User: The target is a cytochrome P450 from Pseudomonadota, possibly just one domain of it.

Target sequence: MNELEEVKTCEAQLRLAMLSSDVEGLSALIDEGLVFTGPDGSVLGKAQDLSAHQSGLLKLERLDVLSCDLHRVENMVFTTTKAKLVGRFGDMRIDGIHAYTRLWSRASGQWQVVAGQVGRIA

Starting nanobody, numbered sequentially: EVQLVESGGGLVQAGGSLRLFCAASGFTVSNEIMAWLRQAPGKRREWVALILPEDVTFYADSVKDRFTISRDNAKNTVSLQMNSLKPEDTAIYFCARNLSPDDWLWGQGTQVTVSS

Structure prediction before any mutation:
């Protein structure tokens, strides 16, 4: 099985879990040591990232993937995903083209996100 | 029994300060998703402040830089420090605990009235 194809599948699963606020699905795809920088510059760990979805602080209405590039980095996979996002983060309206950068690791025995960030590009 | 009891509300002049407290029983507030919300007369309830695990906080734009949510794990309380109060802040303030998506435990509320 190709590791890049496995991670591409994980990216698709993550997208669906984010859109549906599927906290259990997200928890399976996120490493306990996660460091994630949100669109407002907030730095969140796994507990806070899951809590943002659970509480409704982050609510995505659309996440339309425009491109997804994958790169091997040692025993990990680095992804860059451009997507059209519609939703909200707190009182901040999300409506535009955003770029996600994520680092995936299988050190736990399954592919999980260990680091990432998202920023608006258009 | 799981309970949230708000206190500290009252009448205050515009520009003044007030501190609300939320006492929790039946669970510990540490690393819980806790919030303050408010409901003004004739309006729907709106979020004010949110505190996530490891004390990461978020605020509604209308109160940002004026209000501060915090928790005291030793006293098992969540508080809301409200500074530079405006008549528009007049509302019943509720402490809340998130249990799951779309499921929140609410307190009974405490009235805050800001006179001009």
């Amino acid at each position: 099985m190709n590791e890049l194809e496995e991670v591409k599948t994980c990216e698709a699963q993550l997208r669906l879990a984010m859109l549906s606020s599927d906290v259990e699905g997200l928890s399976a795809l996120i490493d306990e040591g996660l460091v994630f920088t949100g669109p407002d510059g907030s730095v969140l760990g796994k507990a806070q990232d899951l809590s943002a979805h659970q509480s409704g602080l982050l609510k995505l209405e659309r996440l339309d993937v425009l491109s997804c590039d994958l790169h091997r980095v040692e025993n990990m996979v680095f992804t860059t995903t451009k997507a059209k996002l519609v939703g909200r983060f707190g009182d901040m309206r999300i409506d535009g083209i955003h770029a996600y950068t994520r680092l995936w690791s299988r050190a736990s025995g399954q592919w999980q996100v260990v680091a990432g960030q998202v920023g608006r590009i258009a | 029994e799981v309970q949230l009891v708000e206190s500290g509300g009252g009448l205050v002049q515009a520009g003044g300060s007030l501190r609300l407290f939320c006492a929790a029983s039946g669970f510990t507030v540490s690393n819980e998703i806790m919030a303050w919300l408010r409901q003004a007369p004739g309006k729907r309830r709106e979020w004010v402040a949110l505190i996530l695990p490891e004390d990461v906080t978020f605020y509604a734009d209308s109160v940002k830089d004026r209000f501060t949510i915090s928790r005291d794990n030793a006293k098992n309380t969540v508080s809301l420090q409200m500074n530079s109060l405006k008549p528009e802040d007049t509302a019943i303030y509720f402490c809340a605990r998130n249990l799951s998506p779309d499921d929140w435990l609410w307190g009974q509320g405490t009235q805050v009235t800001v006179s001009s």

Model: All structures and binding changes discussed here are computational predictions, unconfirmed by measurement.

User: What does p.Ile33Leu + p.Pro101Thr do to the nanobody? Ile33 in CDR1 rests against target Ser51 and Gln54, and Pro101 in CDR3 against that same glutamine.

Model: The mutant is predicted to bind far more weakly, so the starting sequence remains the working design. No reliable binding pose emerges. Leucine branches differently and threonine loosens the backbone, so either might disturb the fit around target Gln54.

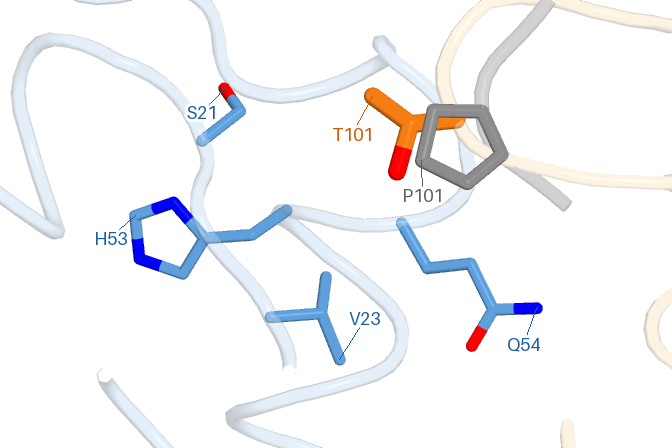
Binder p.Pro101Thr near target Ser21, Val23 and Gln54, with the old side chain gray, the new one orange and target residues blue. The close-ups each come from a single predicted structure, whose polar contacts are dashed; the text counts only contacts that most of the models share.

User: And p.Pro53Ser + p.Pro101Val? Pro53 in CDR2 touches target Ala47, and its backbone hydrogen-bonds to target Gln48.

Model: Predicted affinity decreases sharply, and neither change is kept. The model cannot place this mutant with confidence. Removing two prolines may leave the loops too flexible.

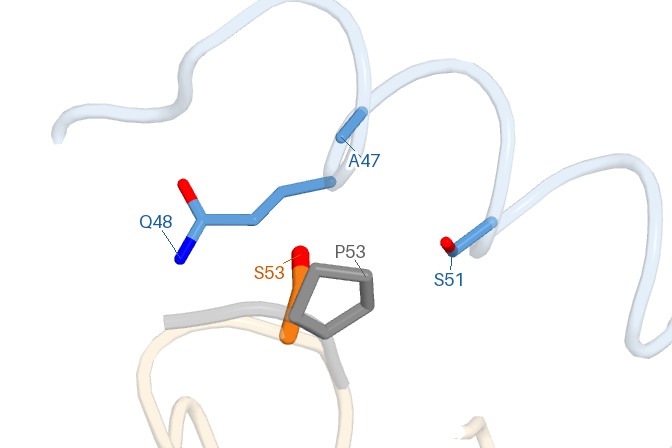
Binder p.Pro53Ser beside target Ala47, Gln48 and Ser51.

User: What about p.Leu50Trp + p.Pro101Val? Leu50 in CDR2 lies against target Ser55 and Leu57.

Model: This pair is predicted to boost binding greatly and becomes the working design. Trp50 contacts target Leu57 and Gly90, while Val101 still meets target Gln54. Binder Phe58, Ala60 and Asp61 gain contacts with target Leu44, Asp91 and Met92, respectively, while framework Trp47 loses target Gly90 and Asp91. Added nonpolar packing may explain the gain, though neither change can be credited alone. Since valine is tolerated here, Ser53 looks the likelier problem in the previous mutant.

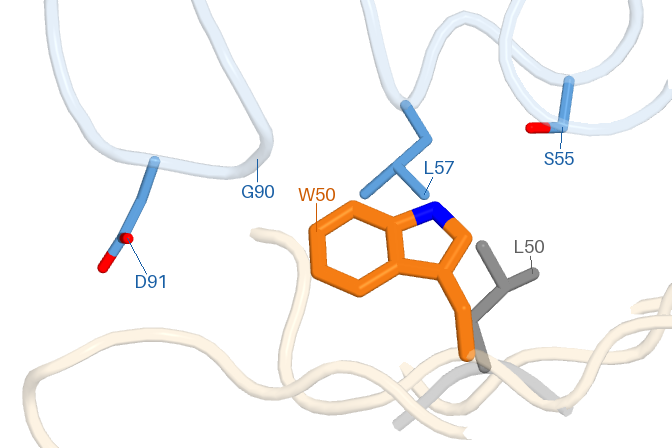
Binder p.Leu50Trp near target Ser55, Leu57, Gly90 and Asp91.

User: How does p.Trp50Leu + p.Glu54Gly compare? It takes the tryptophan off target Leu57 and Gly90, and replaces a CDR2 glutamate that hydrogen-bonds to target Gln48.

Model: It is predicted to bind more tightly, so the working design is now the start plus Gly54 and Val101. Leu50 returns to target Ser55 and Leu57, the three contacts just gained by binder Phe58, Ala60 and Asp61 disappear, and Gly54 only grazes target Gln48. These contacts do not explain the improvement, though glycine might ease the CDR2 turn or remove an unfavorable charge.

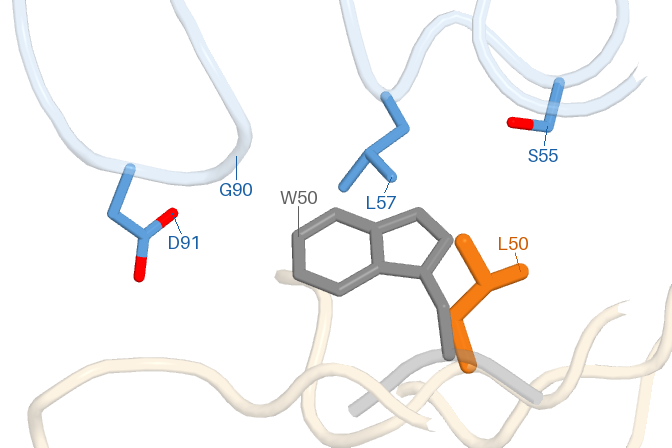
Binder p.Trp50Leu near target Ser55, Leu57, Gly90 and Asp91.

User: What happens with p.Ile33Ser + p.Trp104Ser? Ile33 covers target Ser51 and Gln54, and Trp104 in CDR3 leans on target Ser55.

Model: The pair is expected to hurt badly and is dropped. No dependable complex is predicted, perhaps because two small serines cannot replace the nonpolar surface covering this target helix.

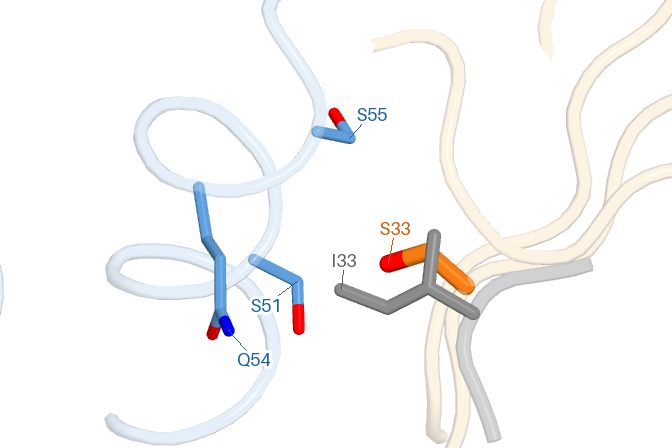
Binder p.Ile33Ser beside target Ser51, Gln54 and Ser55.

User: And p.Asn98Ser + p.Asp102Leu, both in CDR3? Asn98 packs against and hydrogen-bonds to target Gln54, which Asp102 only brushes.

Model: This is a much poorer predicted binder than the working design, which stands. Its pose is uncertain. Serine has less reach than asparagine, and leucine puts a greasy group where a charge may be better solvated, so either could contribute.

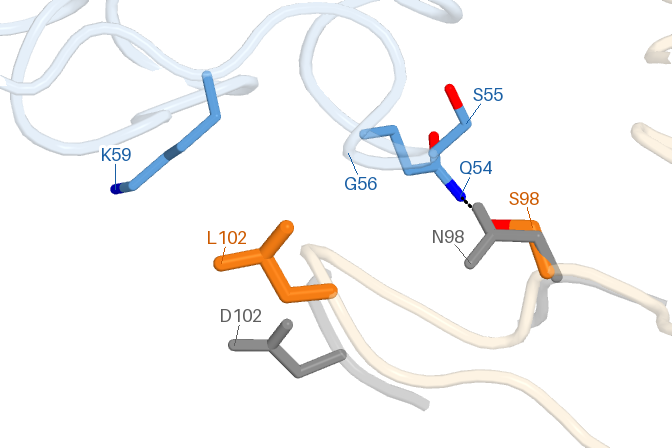
Binder p.Asn98Ser + p.Asp102Leu near target Gln54, Ser55 and Lys59.

User: How about p.Val56His + p.Trp104Val? Val56 in CDR2 sits against target Gln48, and Trp104 against target Ser55.

Model: Predicted affinity decreases steeply, so both are discarded. There is no trustworthy pose to inspect. Histidine might crowd target Gln48, while valine, like serine earlier, may be too small to stand in for the tryptophan ring.

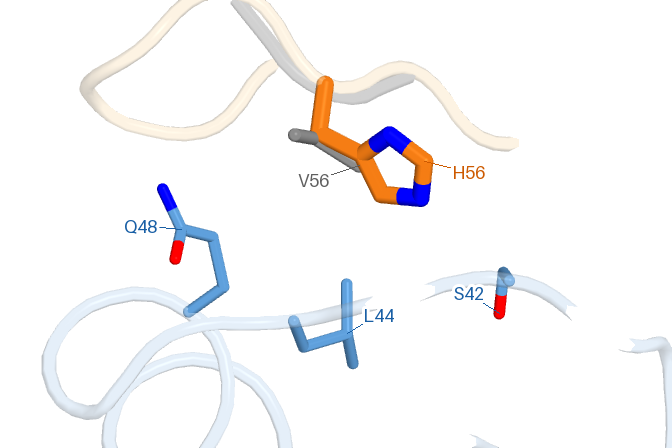
Binder p.Val56His, laid onto the earlier design's pose, near target Ser42, Leu44 and Gln48.

User: What does p.Pro53Ile + p.Asn98Ser do? In the working design, Pro53 makes just its backbone hydrogen bond to target Gln48, and Asn98 both bonds to and packs against target Gln54.

Model: It is predicted to diminish binding and is not adopted. Ile53 keeps the backbone bond and adds contact with target Ala47. Ser98 still hydrogen-bonds to target Gln54 but no longer packs against it. That lost packing, or the loss of proline's rigidity, may outweigh the new contact.

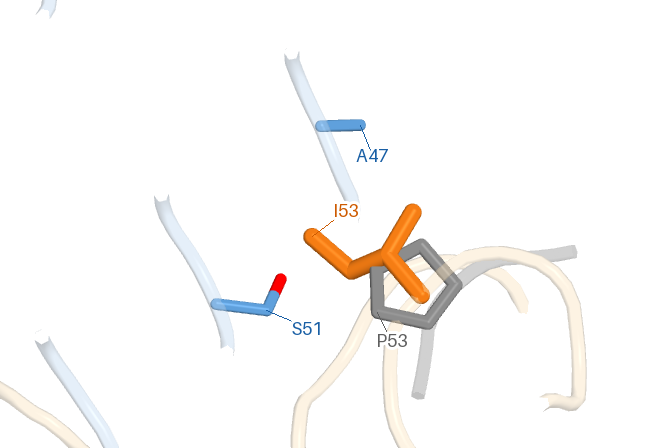
Binder p.Pro53Ile beside target Ala47 and Ser51.

User: And p.Phe58Leu + p.Val101Lys? Phe58 in CDR2 meets target Leu57 and Phe89, while Val101 now touches target Ser21 as well as Gln54.

Model: The mutant is predicted to bind much more weakly, leaving the working design unchanged. It finds no convincing pose. Leucine may fill the hydrophobic patch less well than an aromatic ring, and a long, charged lysine may not suit valine's compact site.

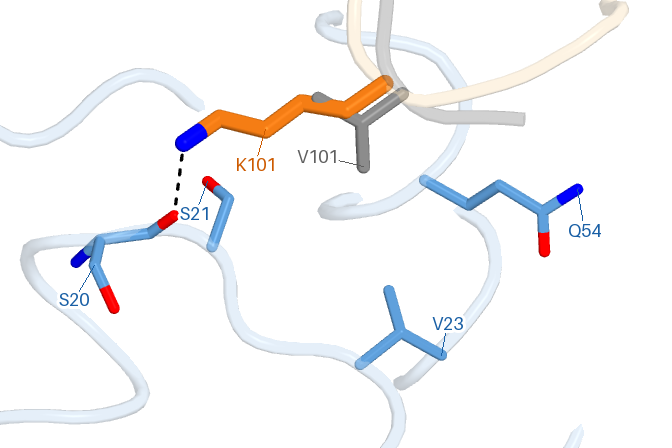
Binder p.Val101Lys near target Ser20, Ser21, Val23 and Gln54.

User: What about p.Leu52Tyr + p.Pro53Ser? Leu52 in CDR2 nestles against target Gln48 and Ser51, next to the backbone bond from Pro53.

Model: These changes are expected to hurt considerably and are left behind. The placement on the target is unresolved. Tyrosine may be too bulky so close to the helix, and Ser53 again accompanies a large predicted loss.

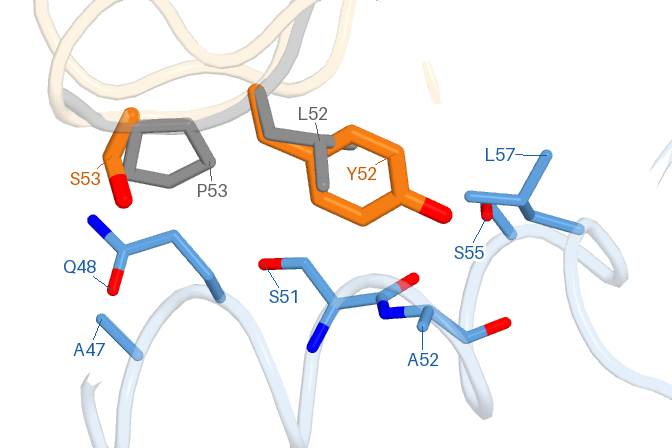
Binder p.Leu52Tyr + p.Pro53Ser, laid onto the earlier design's pose, near target Ala47, Gln48, Ser51 and Ser55.

User: How does p.Glu32Gln + p.Val101Pro fare? Glu32 in CDR1 has no steady target contact, and Val101 lies against target Ser21 and Gln54.

Model: Predicted affinity decreases markedly, so Glu32 and Val101 stay. No reliable pose is found. Restoring proline may cost the contact with target Ser21 or constrain CDR3, although an indirect effect of removing the glutamate's charge cannot be excluded.

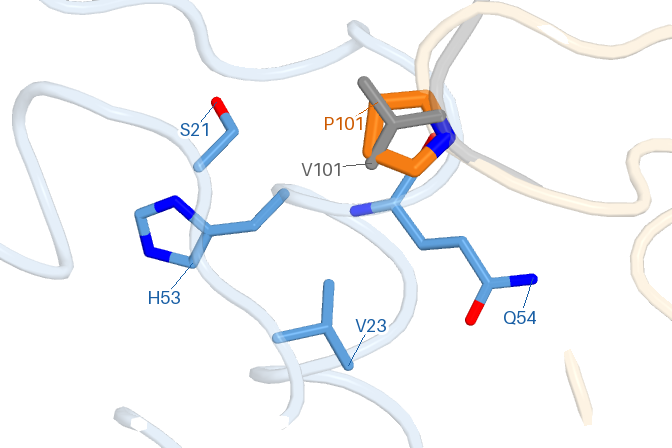
Binder p.Val101Pro near target Ser21, Val23 and Gln54.

User: And p.Ile33Leu + p.Asn98Ser? Both original residues contact target Gln54, and Ile33 also touches target Ser51.

Model: It is a far poorer predicted binder and is set aside. The model settles on no clear pose. Ser98 allowed one when paired with Ile53, so suspicion falls on Leu33, or on disturbing two neighbors of target Gln54 at once.

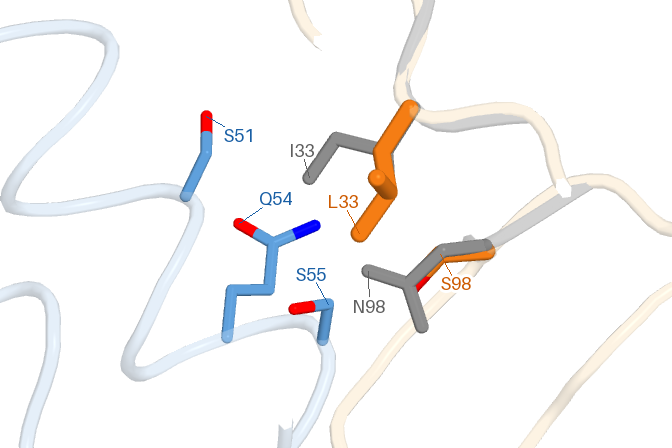
Binder p.Ile33Leu + p.Asn98Ser, laid onto the earlier design's pose, beside target Ser51, Gln54 and Ser55.

User: What does p.Leu50Val + p.Pro53Thr do? Leu50 spans target Ser55 and Leu57, and the Pro53 backbone bonds to target Gln48.

Model: The pair is predicted to diminish binding severely and is not carried forward. Its binding geometry is uncertain. Valine may fall short of target Leu57, which leucine and tryptophan both reach, and threonine may not hold the loop as proline does.

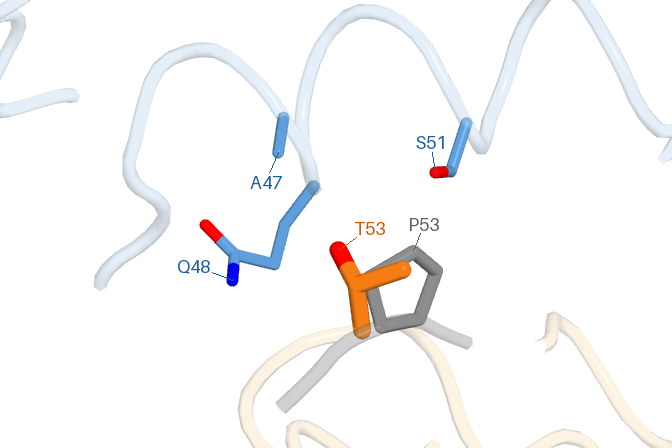
Binder p.Pro53Thr beside target Ala47, Gln48 and Ser51.

User: How about p.Leu50Met + p.Leu52Arg? Between them, these leucines cover target Gln48, Ser51, Ser55 and Leu57.

Model: This mutant is predicted to bind far more weakly, so both leucines remain. No credible pose appears. Methionine is a fairly mild substitution, but arginine could force a bulky charge into a closely packed spot, making it the likelier cause.

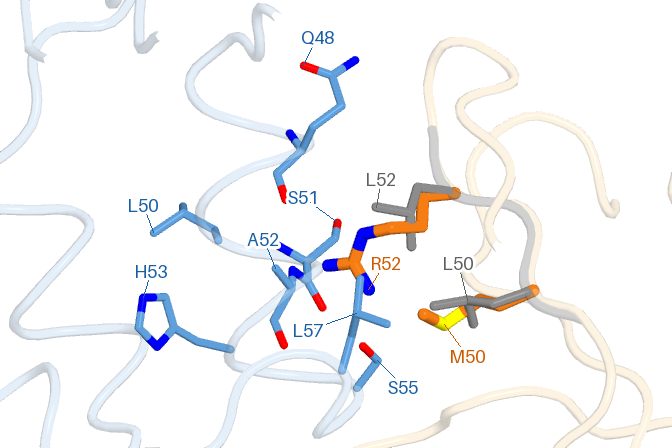
Binder p.Leu50Met + p.Leu52Arg, laid onto the earlier design's pose, near target Gln48, Ser51, Ser55 and Leu57.

User: And p.Ile33Leu + p.Phe58Tyr? Ile33 rests on target Ser51 and Gln54, and Phe58 on target Leu57 and Phe89.

Model: Both are passed over, as together they are expected to hurt greatly. The complex cannot be modelled confidently. Every mutant with Leu33 has fared this way, which suggests that isoleucine's shape matters, though tyrosine's hydroxyl might also sit badly in the hydrophobic patch.

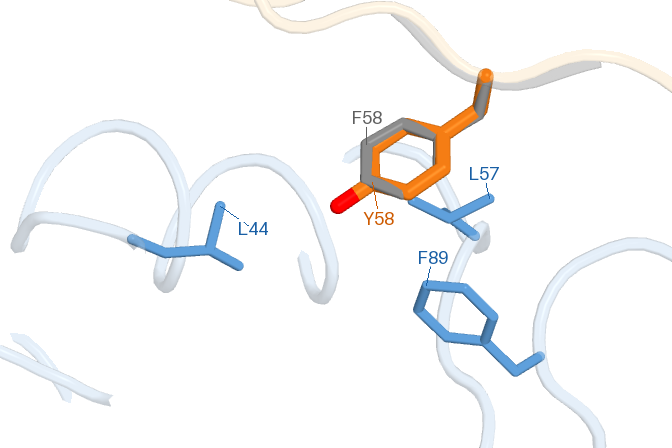
Binder p.Phe58Tyr, laid onto the earlier design's pose, near target Leu44, Leu57 and Phe89.

User: What happens with p.Val56Ile + p.Asn98His? Val56 touches target Gln48, and Asn98 hydrogen-bonds to target Gln54.

Model: Predicted affinity decreases substantially, and the working design is unchanged. With no dependable pose, the cause is unclear. Both replacements are larger and might crowd the helix, and histidine may not reproduce the amide's hydrogen bond.

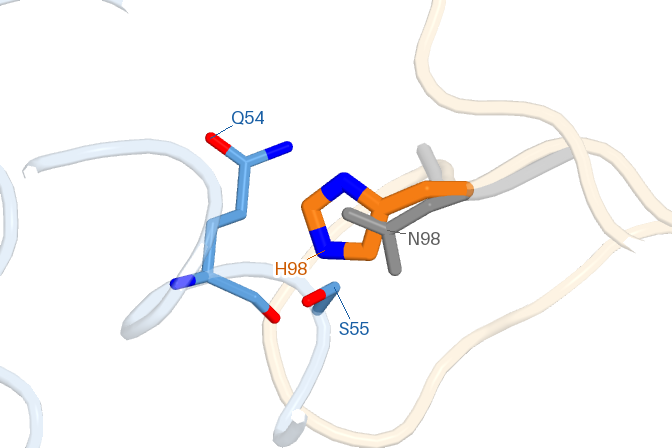
Binder p.Val56Ile + p.Asn98His, laid onto the earlier design's pose, beside target Gln54 and Ser55.

User: Which design is best overall?

Model: The one carrying p.Glu54Gly + p.Pro101Val, which is predicted to bind far more tightly than the start, with a confidently modelled interface.

Its sequence: EVQLVESGGGLVQAGGSLRLFCAASGFTVSNEIMAWLRQAPGKRREWVALILPGDVTFYADSVKDRFTISRDNAKNTVSLQMNSLKPEDTAIYFCARNLSVDDWLWGQGTQVTVSS

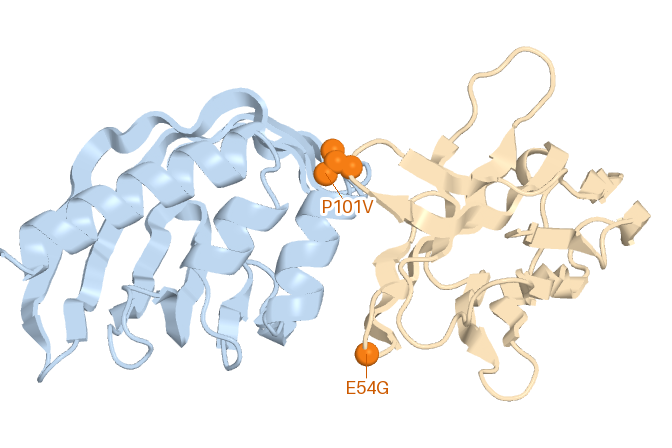
The whole final complex, with the target pale blue, the binder pale orange and the side chains that differ from the start as orange spheres.

User: What does this target want from a binder?

Model: The predictions favor close, largely nonpolar packing along the target helix from Gln48 to Ser55. Binder Leu52 and Val56 cover target Gln48, Ile33 covers target Ser51 and Gln54, Val101 bridges target Ser21 and Gln54, and Trp104 covers target Ser55. Alongside, binder Trp47, Leu50 and Phe58 gather around target Leu57, with Phe58 also reaching target Phe89. Two hydrogen bonds complete the interface, from the binder's Pro53 backbone to target Gln48 and from its Asn98 amide to target Gln54.

In the binder, the predictions favor proline at 53, glycine at 54, valine at 101 and a sizable hydrophobic residue at 50, where leucine or tryptophan fits. They argue against shrinking Trp104, replacing Asn98, putting long charged side chains at 52 or 101, and even modest swaps at Ile33, Val56 or Phe58. Because every mutant combines two changes, each single-position preference remains an inference.